Designing a small helical binder for BlaI

BlaI, a regulatory protein from Bacilli, poses a problem of mixed chemistry. The site is largely helical, with leucines and aromatic rings lying close to acidic side chains, so a binder must cover oily surface while accommodating charge. The binder here is a 74-residue miniprotein that meets the site with two helices. All structures and outcomes below, including every effect on binding, are computed predictions and not laboratory measurements.

The target sequence: MPDSEFEVMEAVWKLSPPVSTNEITSMIGGDKHWKPQTILTLLTRLVEKGFLESSKQGRERRFSPIISEEEYLQVETKNFMKRHYNNSITQLVNTLYDGKGLSNKDIDELKEWLNNGG

The starting binder: NEEEEEEEEEEEEEGEASSRRSHRRFALRVLMNIARMLRKQAKSPKYSPEQKKELLEEAKMIKKAIKAIIKANQ

Predicted starting complex, target first:
């Protein structure tokens, strides 16, 4: 679910805060692979981690980012590498090398990263 | 570790294909971020010139790995 947390944070960073749950869901896309309970659970965890803050506007909860993408990645990279790859960059690279689960959009992002100097 | 236990339980509740795409997207961002962090560390006055060189060489190796990932998917 940390991977799903990143998708939520990406949506929030692209929107103009404070943002509603509906705006976040729409930004993630029409491919609604998350249950409503899962989206609310993810938002609650991000607030608990100090990455988002919530507020009420009438009866609606709205969210604003506390943390930038750079700050988020600094915090979450360590945990992600420990949990999934035994802190091994080689294992991470090997997993990505076979291309399984990488979309054309993912490859385009890597190309853009290289073109900008990496 | 509580985060590992929670992640395992939640993965069982979600579609495997969707979870795998999310994982791989984040893994790409993590790899790019490690390279960025190494280059940033190499600018720090805390490190000797030799340590800075090692940090930059590691960042260069990650950049080469990213090029190889792209090539393998073409």
């Amino acid at each position: 679910m940390p991977d799903s947390e990143f998708e939520v944070m990406e949506a929030v960073w692209k929107l103009s805060p404070p943002v509603s749950t509906n705006e976040i869901t729409s930004m993630i896309g029409g491919d609604k692979h998350w249950k409503p309970q899962t989206i609310l659970t993810l938002l609650t965890r991000l607030v608990e981690k100090g990455f988002l803050e919530s507020s009420k506007q009438g009866r609606e909860r709205r969210f604003s980012p506390i943390i930038s993408e750079e700050e988020y990645l600094q915090v979450e990279t360590k945990n992600f590498m420990k949990r999934h790859y035994n802190n091994s960059i080689t294992q991470l690279v090997n997993t990505l090398y076979d291309g399984k689960g990488l979309s054309n959009k993912d490859i385009d992002e890597l190309k853009e990263w290289l073109n900008n100097g990496g | 570790n509580e985060e590992e236990e929670e992640e395992e339980e939640e993965e069982e509740e979600e579609g495997e294909a969707s979870s795998r795409r999310s994982h791989r997207r984040f893994a790409l961002r993590v790899l790019m971020n490690i390279a960025r962090m190494l280059r940033k560390q190499a600018k720090s006055p805390k490190y000797s010139p030799e340590q800075k060189k090692e940090l930059l060489e590691e960042a260069k190796m990650i950049k080469k790995a990213i090029k190889a990932i792209i090539k393998a998917n073409q």

Each round makes one change to the working design, the highest-ranking binder up to that point, and is compared with it.

Q: What does arginine in place of the binder's Glu3 do?

A: The design ranks about the same, and the change is not kept. Position 3 lies in the acidic loop at the start of the chain, where neither side chain holds a steady contact with BlaI.

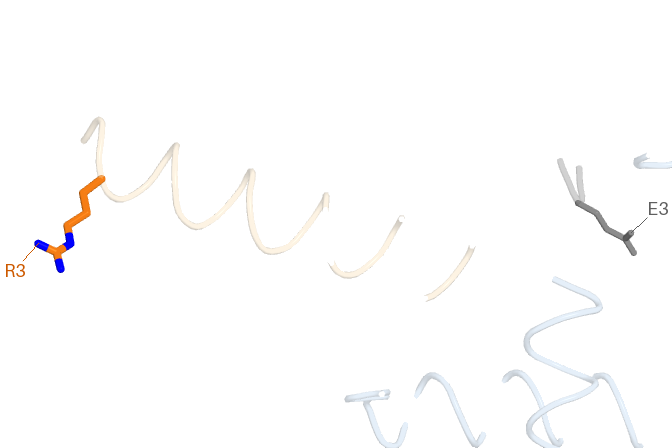
Arginine in place of Glu3, with the old side chain gray and the new one orange; target residues, blue in the close-ups, are too distant to appear here. These views use one predicted model apiece and draw its polar contacts as dashes; the discussion ignores those that don't recur across predictions.

Q: How does arginine in place of Phe26, on the binder's first helix, fare?

A: It ranks higher and joins the working design. The phenylalanine packs against the target's Phe6, Tyr72, Leu73, Glu76 and Phe80. Arginine keeps the Phe80 contact and forms a salt bridge with Glu76, suggesting that a long chain with a charged tip suits this meeting of ring and acid.

Its neighbours adjust too. The binder's Arg29 trades salt bridges with the target's Glu10 and Glu109 for one with Glu76 and packing on Leu73. The binder's Ser22 gains a hydrogen bond to the target's Asp3, while Arg25 lets go of the target's Asp106. The benefit may come from this whole rearrangement.

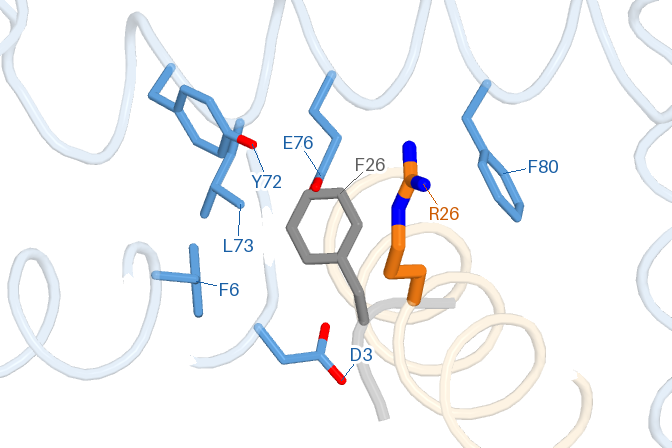
Arginine in place of Phe26, with the target's Asp3, Phe6, Tyr72, Leu73, Glu76 and Phe80.

Q: What about glutamine in place of Glu58, on the binder's second helix?

A: The ranking holds level, so Glu58 stays. The glutamate only grazes the target's Ile89, and glutamine makes no lasting contact, so the charge here seems to matter little.

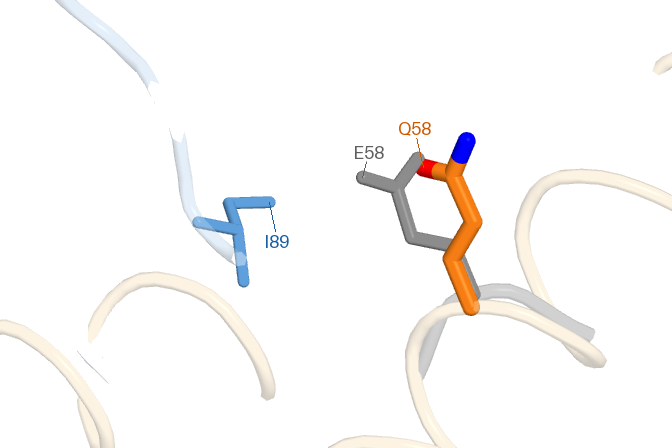
Glutamine in place of Glu58, with the target's Ile89.

Q: What happens with leucine in place of Ala27, on the first helix?

A: The design ranks far lower, and alanine remains. Ala27 sits against the target's Phe80 and Leu96. Leucine touches both and also reaches Tyr85, Leu92 and Thr95. The chemistry matches, so the likely trouble is size: a larger side chain crowds a space that a methyl group already fills.

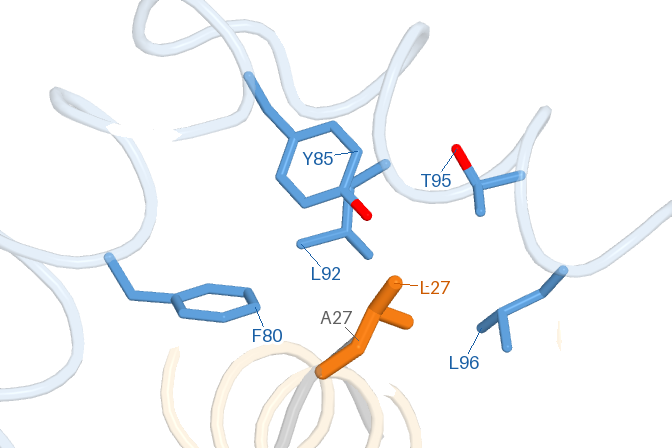
Leucine in place of Ala27, with the target's Phe80, Tyr85, Leu92, Thr95 and Leu96.

Q: How does aspartate in place of the binder's Glu9 compare?

A: It ranks much the same and is set aside. Neither acid at this loop position settles against the target. The binder's Asn73 loses its packing on the target's Ile107, at no evident cost.

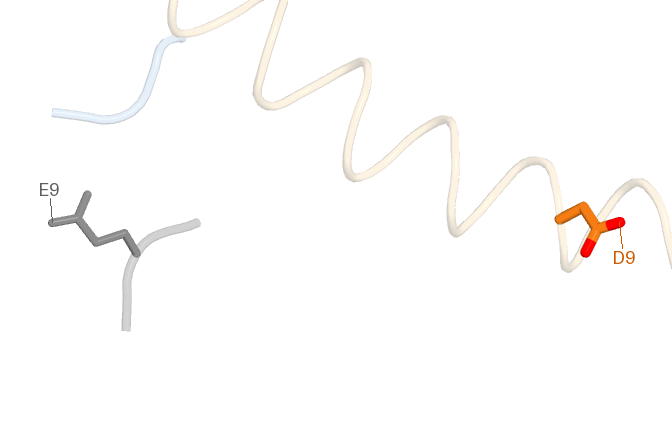
Aspartate in place of Glu9, with no target residue near enough to draw.

Q: And asparagine in place of Glu12, in the same loop?

A: The rank is essentially unchanged, and so the working design stands. Position 12 has no steady partner with or without its charge. Elsewhere the binder's Lys40 gains packing on the target's Glu70, with no apparent benefit.

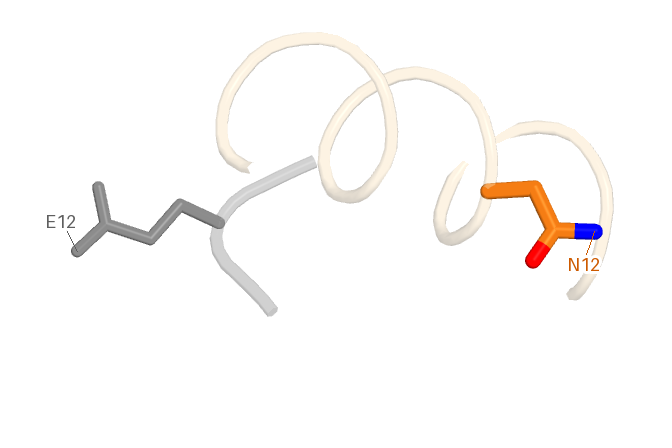
Asparagine in place of Glu12, with no target residue within drawing range.

Q: What comes of valine in place of Arg29, on the first helix?

A: This ranks lower, so arginine stays. Arg29 lays its chain on the target's Phe6 and Leu73 and pairs its charge with Glu76. Valine, short and neutral, merely brushes Phe6, Glu10 and Leu73. The binder's Arg25 moves from the target's Asp3 to Glu10, Asp106 and Glu109, but those salt bridges apparently cannot replace the lost packing and charge pair.

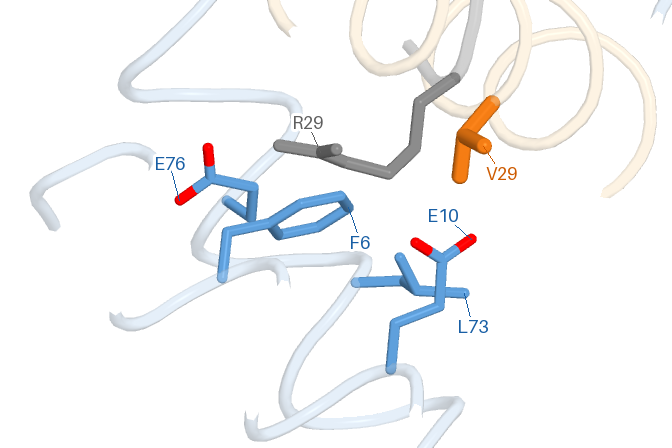
Valine in place of Arg29, with the target's Phe6, Glu10, Leu73 and Glu76.

Q: What does glycine in place of Asn33, a turn further along, do?

A: The design ranks far lower and is dropped. Asn33 hydrogen-bonds to the target's Thr77 and to the backbone of Leu73, and also packs on that leucine. Glycine offers none of this, and the binder's Arg29 comes off Leu73 as well. Losing a polar anchor is the probable cause, though glycine's flexibility may also weaken the helix.

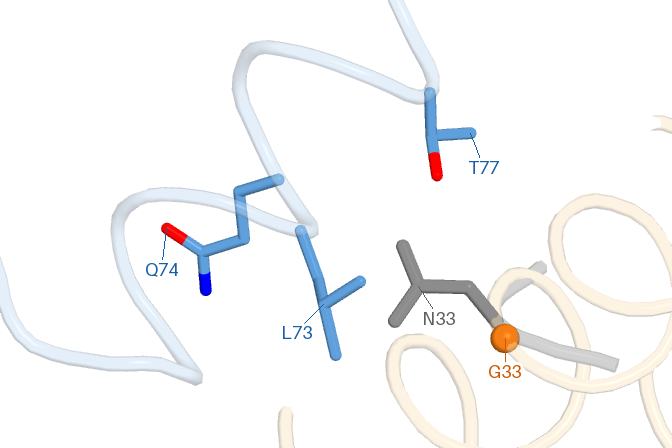
Glycine in place of Asn33, with the target's Leu73, Gln74 and Thr77.

Q: Returning to the loop, what about lysine in place of Glu12?

A: It ranks level with the working design and is not adopted. Acid, amide and base have now given similar results here, none in steady contact with BlaI.

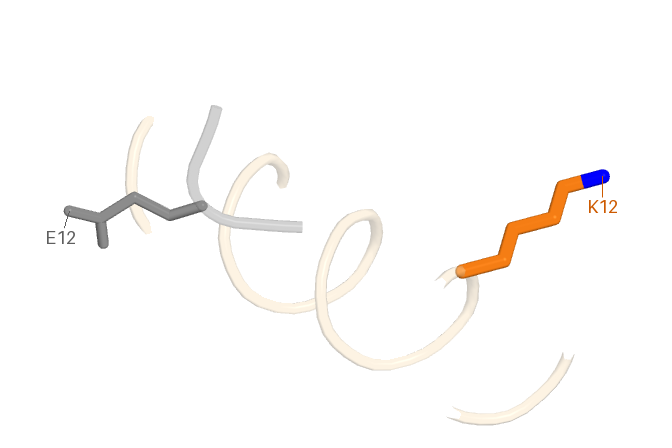
Lysine in place of Glu12, with no target residue close enough to show.

Q: How does glutamate in place of Gln74, at the binder's far end, fare?

A: The ranking stays about where it is, and glutamine is retained. Gln74 only skims the target's Lys111, whereas glutamate forms a salt bridge with it. A charge pair at a chain end, probably mobile and exposed to water, may be worth little.

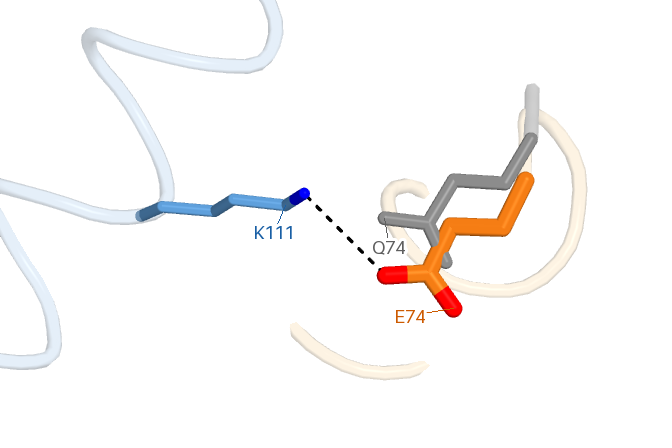
Glutamate in place of Gln74, with the target's Lys111.

Q: What follows from valine in place of Lys63, on the second helix?

A: The two designs rank alike, so lysine stays. Lys63 rests on the target's Leu114, while valine rests on Trp113, and the binder's Arg39 gains a hydrogen bond to the backbone of the target's Gly117. It looks like an even exchange of one nonpolar contact for another.

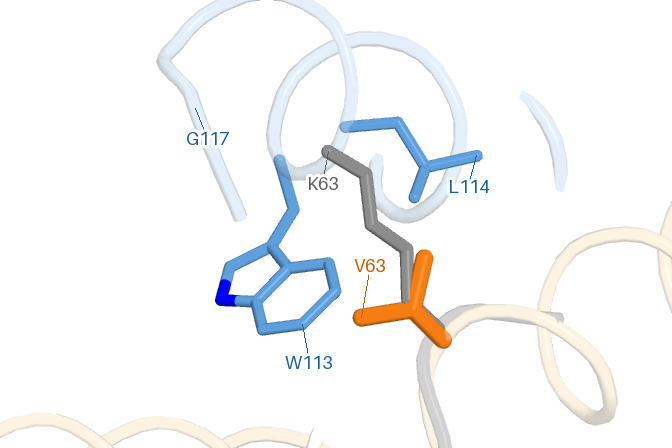
Valine in place of Lys63, with the target's Trp113, Leu114 and Gly117.

Q: What about tyrosine in place of Arg25, on the first helix?

A: It ranks far lower and is discarded. Arg25 forms a salt bridge with the target's Asp3. Tyrosine instead packs on Asp106 and hydrogen-bonds to Glu109, and the binder's Ser22 loses its own bond to Asp3. A neutral ring seems a poor substitute for positive charge among these acids.

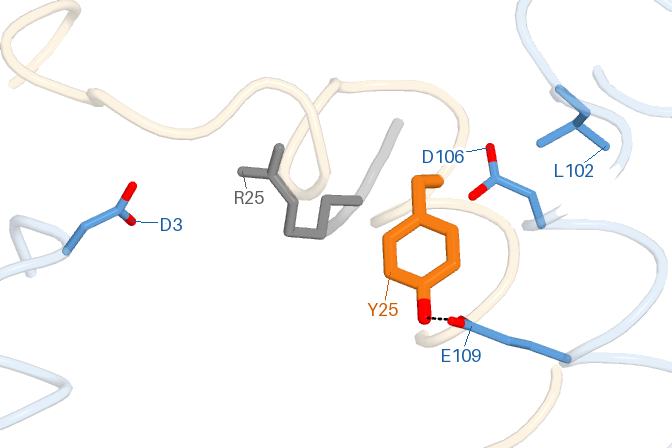
Tyrosine in place of Arg25, with the target's Asp3, Leu102, Asp106 and Glu109.

Q: How does aspartate in place of Glu6, in the binder's loop, compare?

A: The rank barely moves, and Glu6 remains. Neither residue has a steady contact. The binder's Glu11 comes close to the like charge of the target's Asp3, without a noticeable penalty.

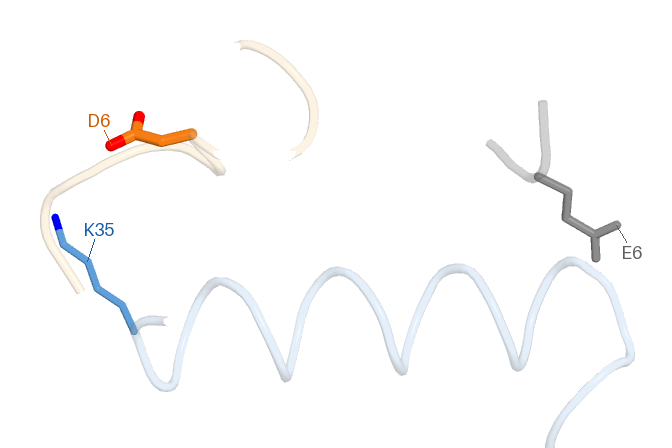
Aspartate in place of Glu6, with the target's Lys35.

Q: And leucine in place of the binder's Arg25?

A: The design ranks lower, so arginine is kept. Leucine gives up the salt bridge with the target's Asp3 and hardly reaches Asp106. Both neutral replacements fall behind, which points to a need for charge. Leucine spares the Ser22 hydrogen bond, perhaps explaining why it costs less than tyrosine.

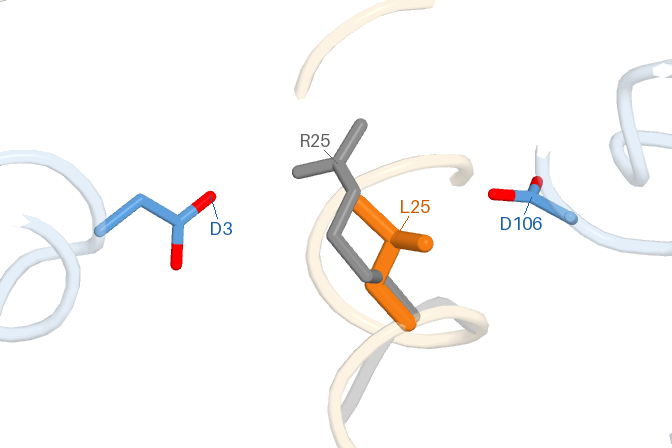
Leucine in place of Arg25, with the target's Asp3 and Asp106.

Q: What happens with proline in place of Ala65, on the second helix?

A: The result ranks far lower, and alanine stays. Both residues pack on the target's Val93, but the binder's Leu28 loses touch with the target's Leu102. Proline lacks the backbone NH needed within a helix, so it probably strains the structure that positions the other side chains.

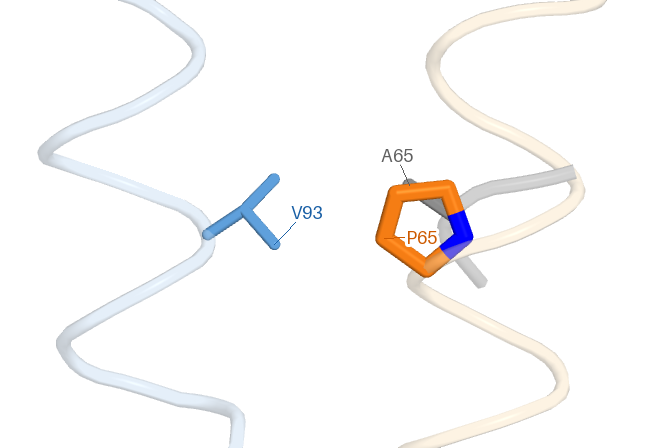
Proline in place of Ala65, with the target's Val93.

Q: What does glutamate in place of Arg21, on the first helix, do?

A: It ranks higher and is carried into the working design. Arg21 scarcely meets the target's Gly101, and glutamate has no steady partner, so the contacts do not explain the gain. One possibility is that an acid steadies this arginine-rich stretch of helix by easing repulsion within it.

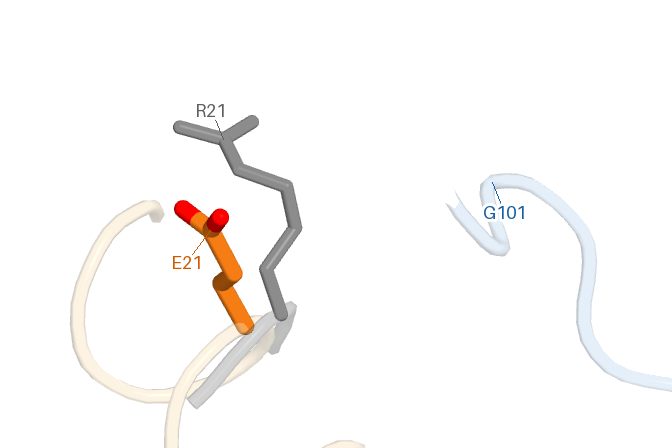
Glutamate in place of Arg21, with the target's Gly101.

Q: How does arginine in place of Met32, on the same helix, fare?

A: It ranks far lower and is not kept. Met32 packs on the target's Leu110 and Trp113, while arginine finds no steady contact. The binder shifts position, and its Leu28 leaves the target's Leu96, Leu102 and Asp106. New contacts, from the binder's Arg26 to the target's Glu76 and from its Met61 to Trp113, do not compensate. This oily patch appears unable to accommodate a charge.

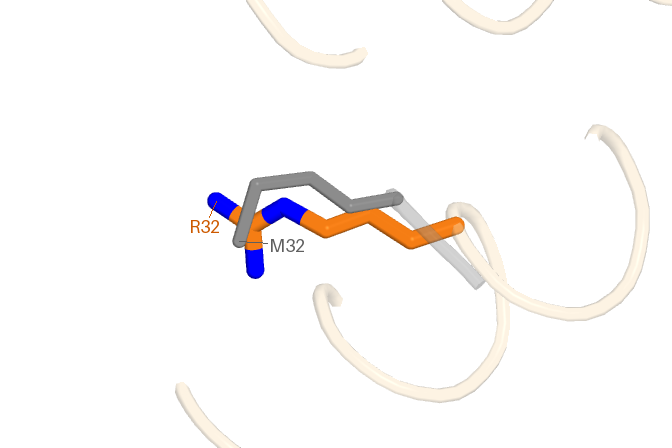
Arginine in place of Met32, with no target residue close enough to draw.

Q: What about leucine in place of Ala68, on the second helix?

A: The design ranks lower, and Ala68 stays. Either residue packs on the target's Tyr97, and with leucine the binder's Arg29 gains a salt bridge to the target's Asp3. The contacts give no clear reason for the drop, though extra bulk may fit poorly against the ring.

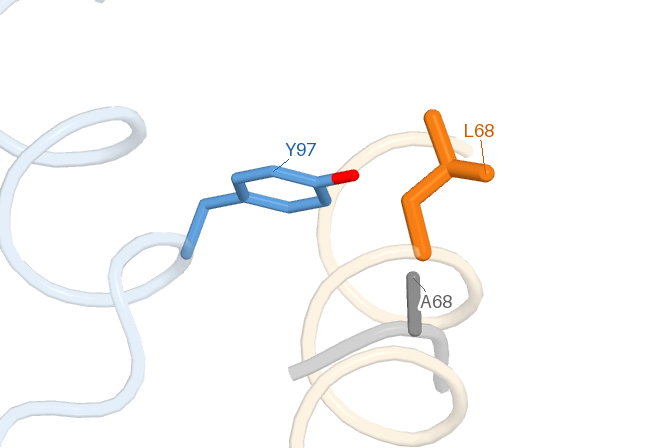
Leucine in place of Ala68, with the target's Tyr97.

The best design overall carries glutamate in place of Arg21 and arginine in place of Phe26. It ranks higher than the starting binder, and its interface is predicted with confidence. In this model, Arg26 packs on the target's Phe80 and hydrogen-bonds to the backbone of Met1, leaving the Glu76 salt bridge to Arg29.

The final sequence: NEEEEEEEEEEEEEGEASSRESHRRRALRVLMNIARMLRKQAKSPKYSPEQKKELLEEAKMIKKAIKAIIKANQ

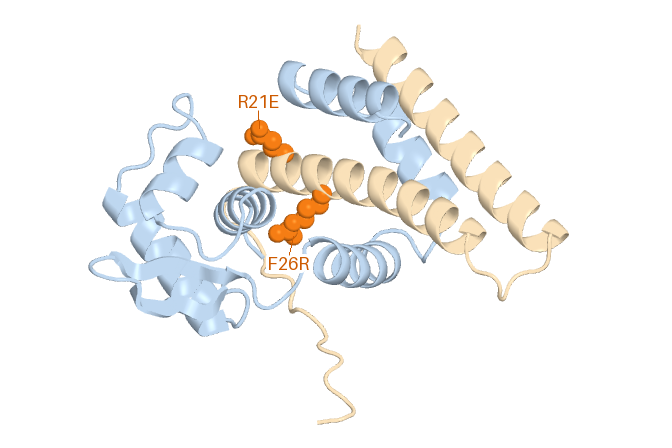
The final complex, with the target pale blue, the binder pale orange, and the changed side chains, Glu21 and Arg26, as orange spheres.

The predictions favor a nonpolar core bordered by positive charge. On the binder's first helix, Met32 covers the target's Leu110 and Trp113, Ala27 fits beside Phe80 and Leu96, and Asn33 supplies hydrogen bonds to Leu73 and Thr77. On the second, small alanines at 65 and 68 meet Val93 and Tyr97. The binder's Leu28, Val30, Leu31, Ile34, Ile62, Ile66, Ile69 and Ile70 extend the modelled core, though no round tests them.

Near the target's acids, the predictions favor arginine at binder positions 25, 26 and 29, with glutamate preferred at 21, which makes no steady contact. They are largely indifferent to the changes tried in the acidic loop and at 58, 63 and 74. They weigh against leucine's bulk at 27 or 68, positive charge at 32, neutral replacements at 25 or 29, glycine at 33 and proline at 65.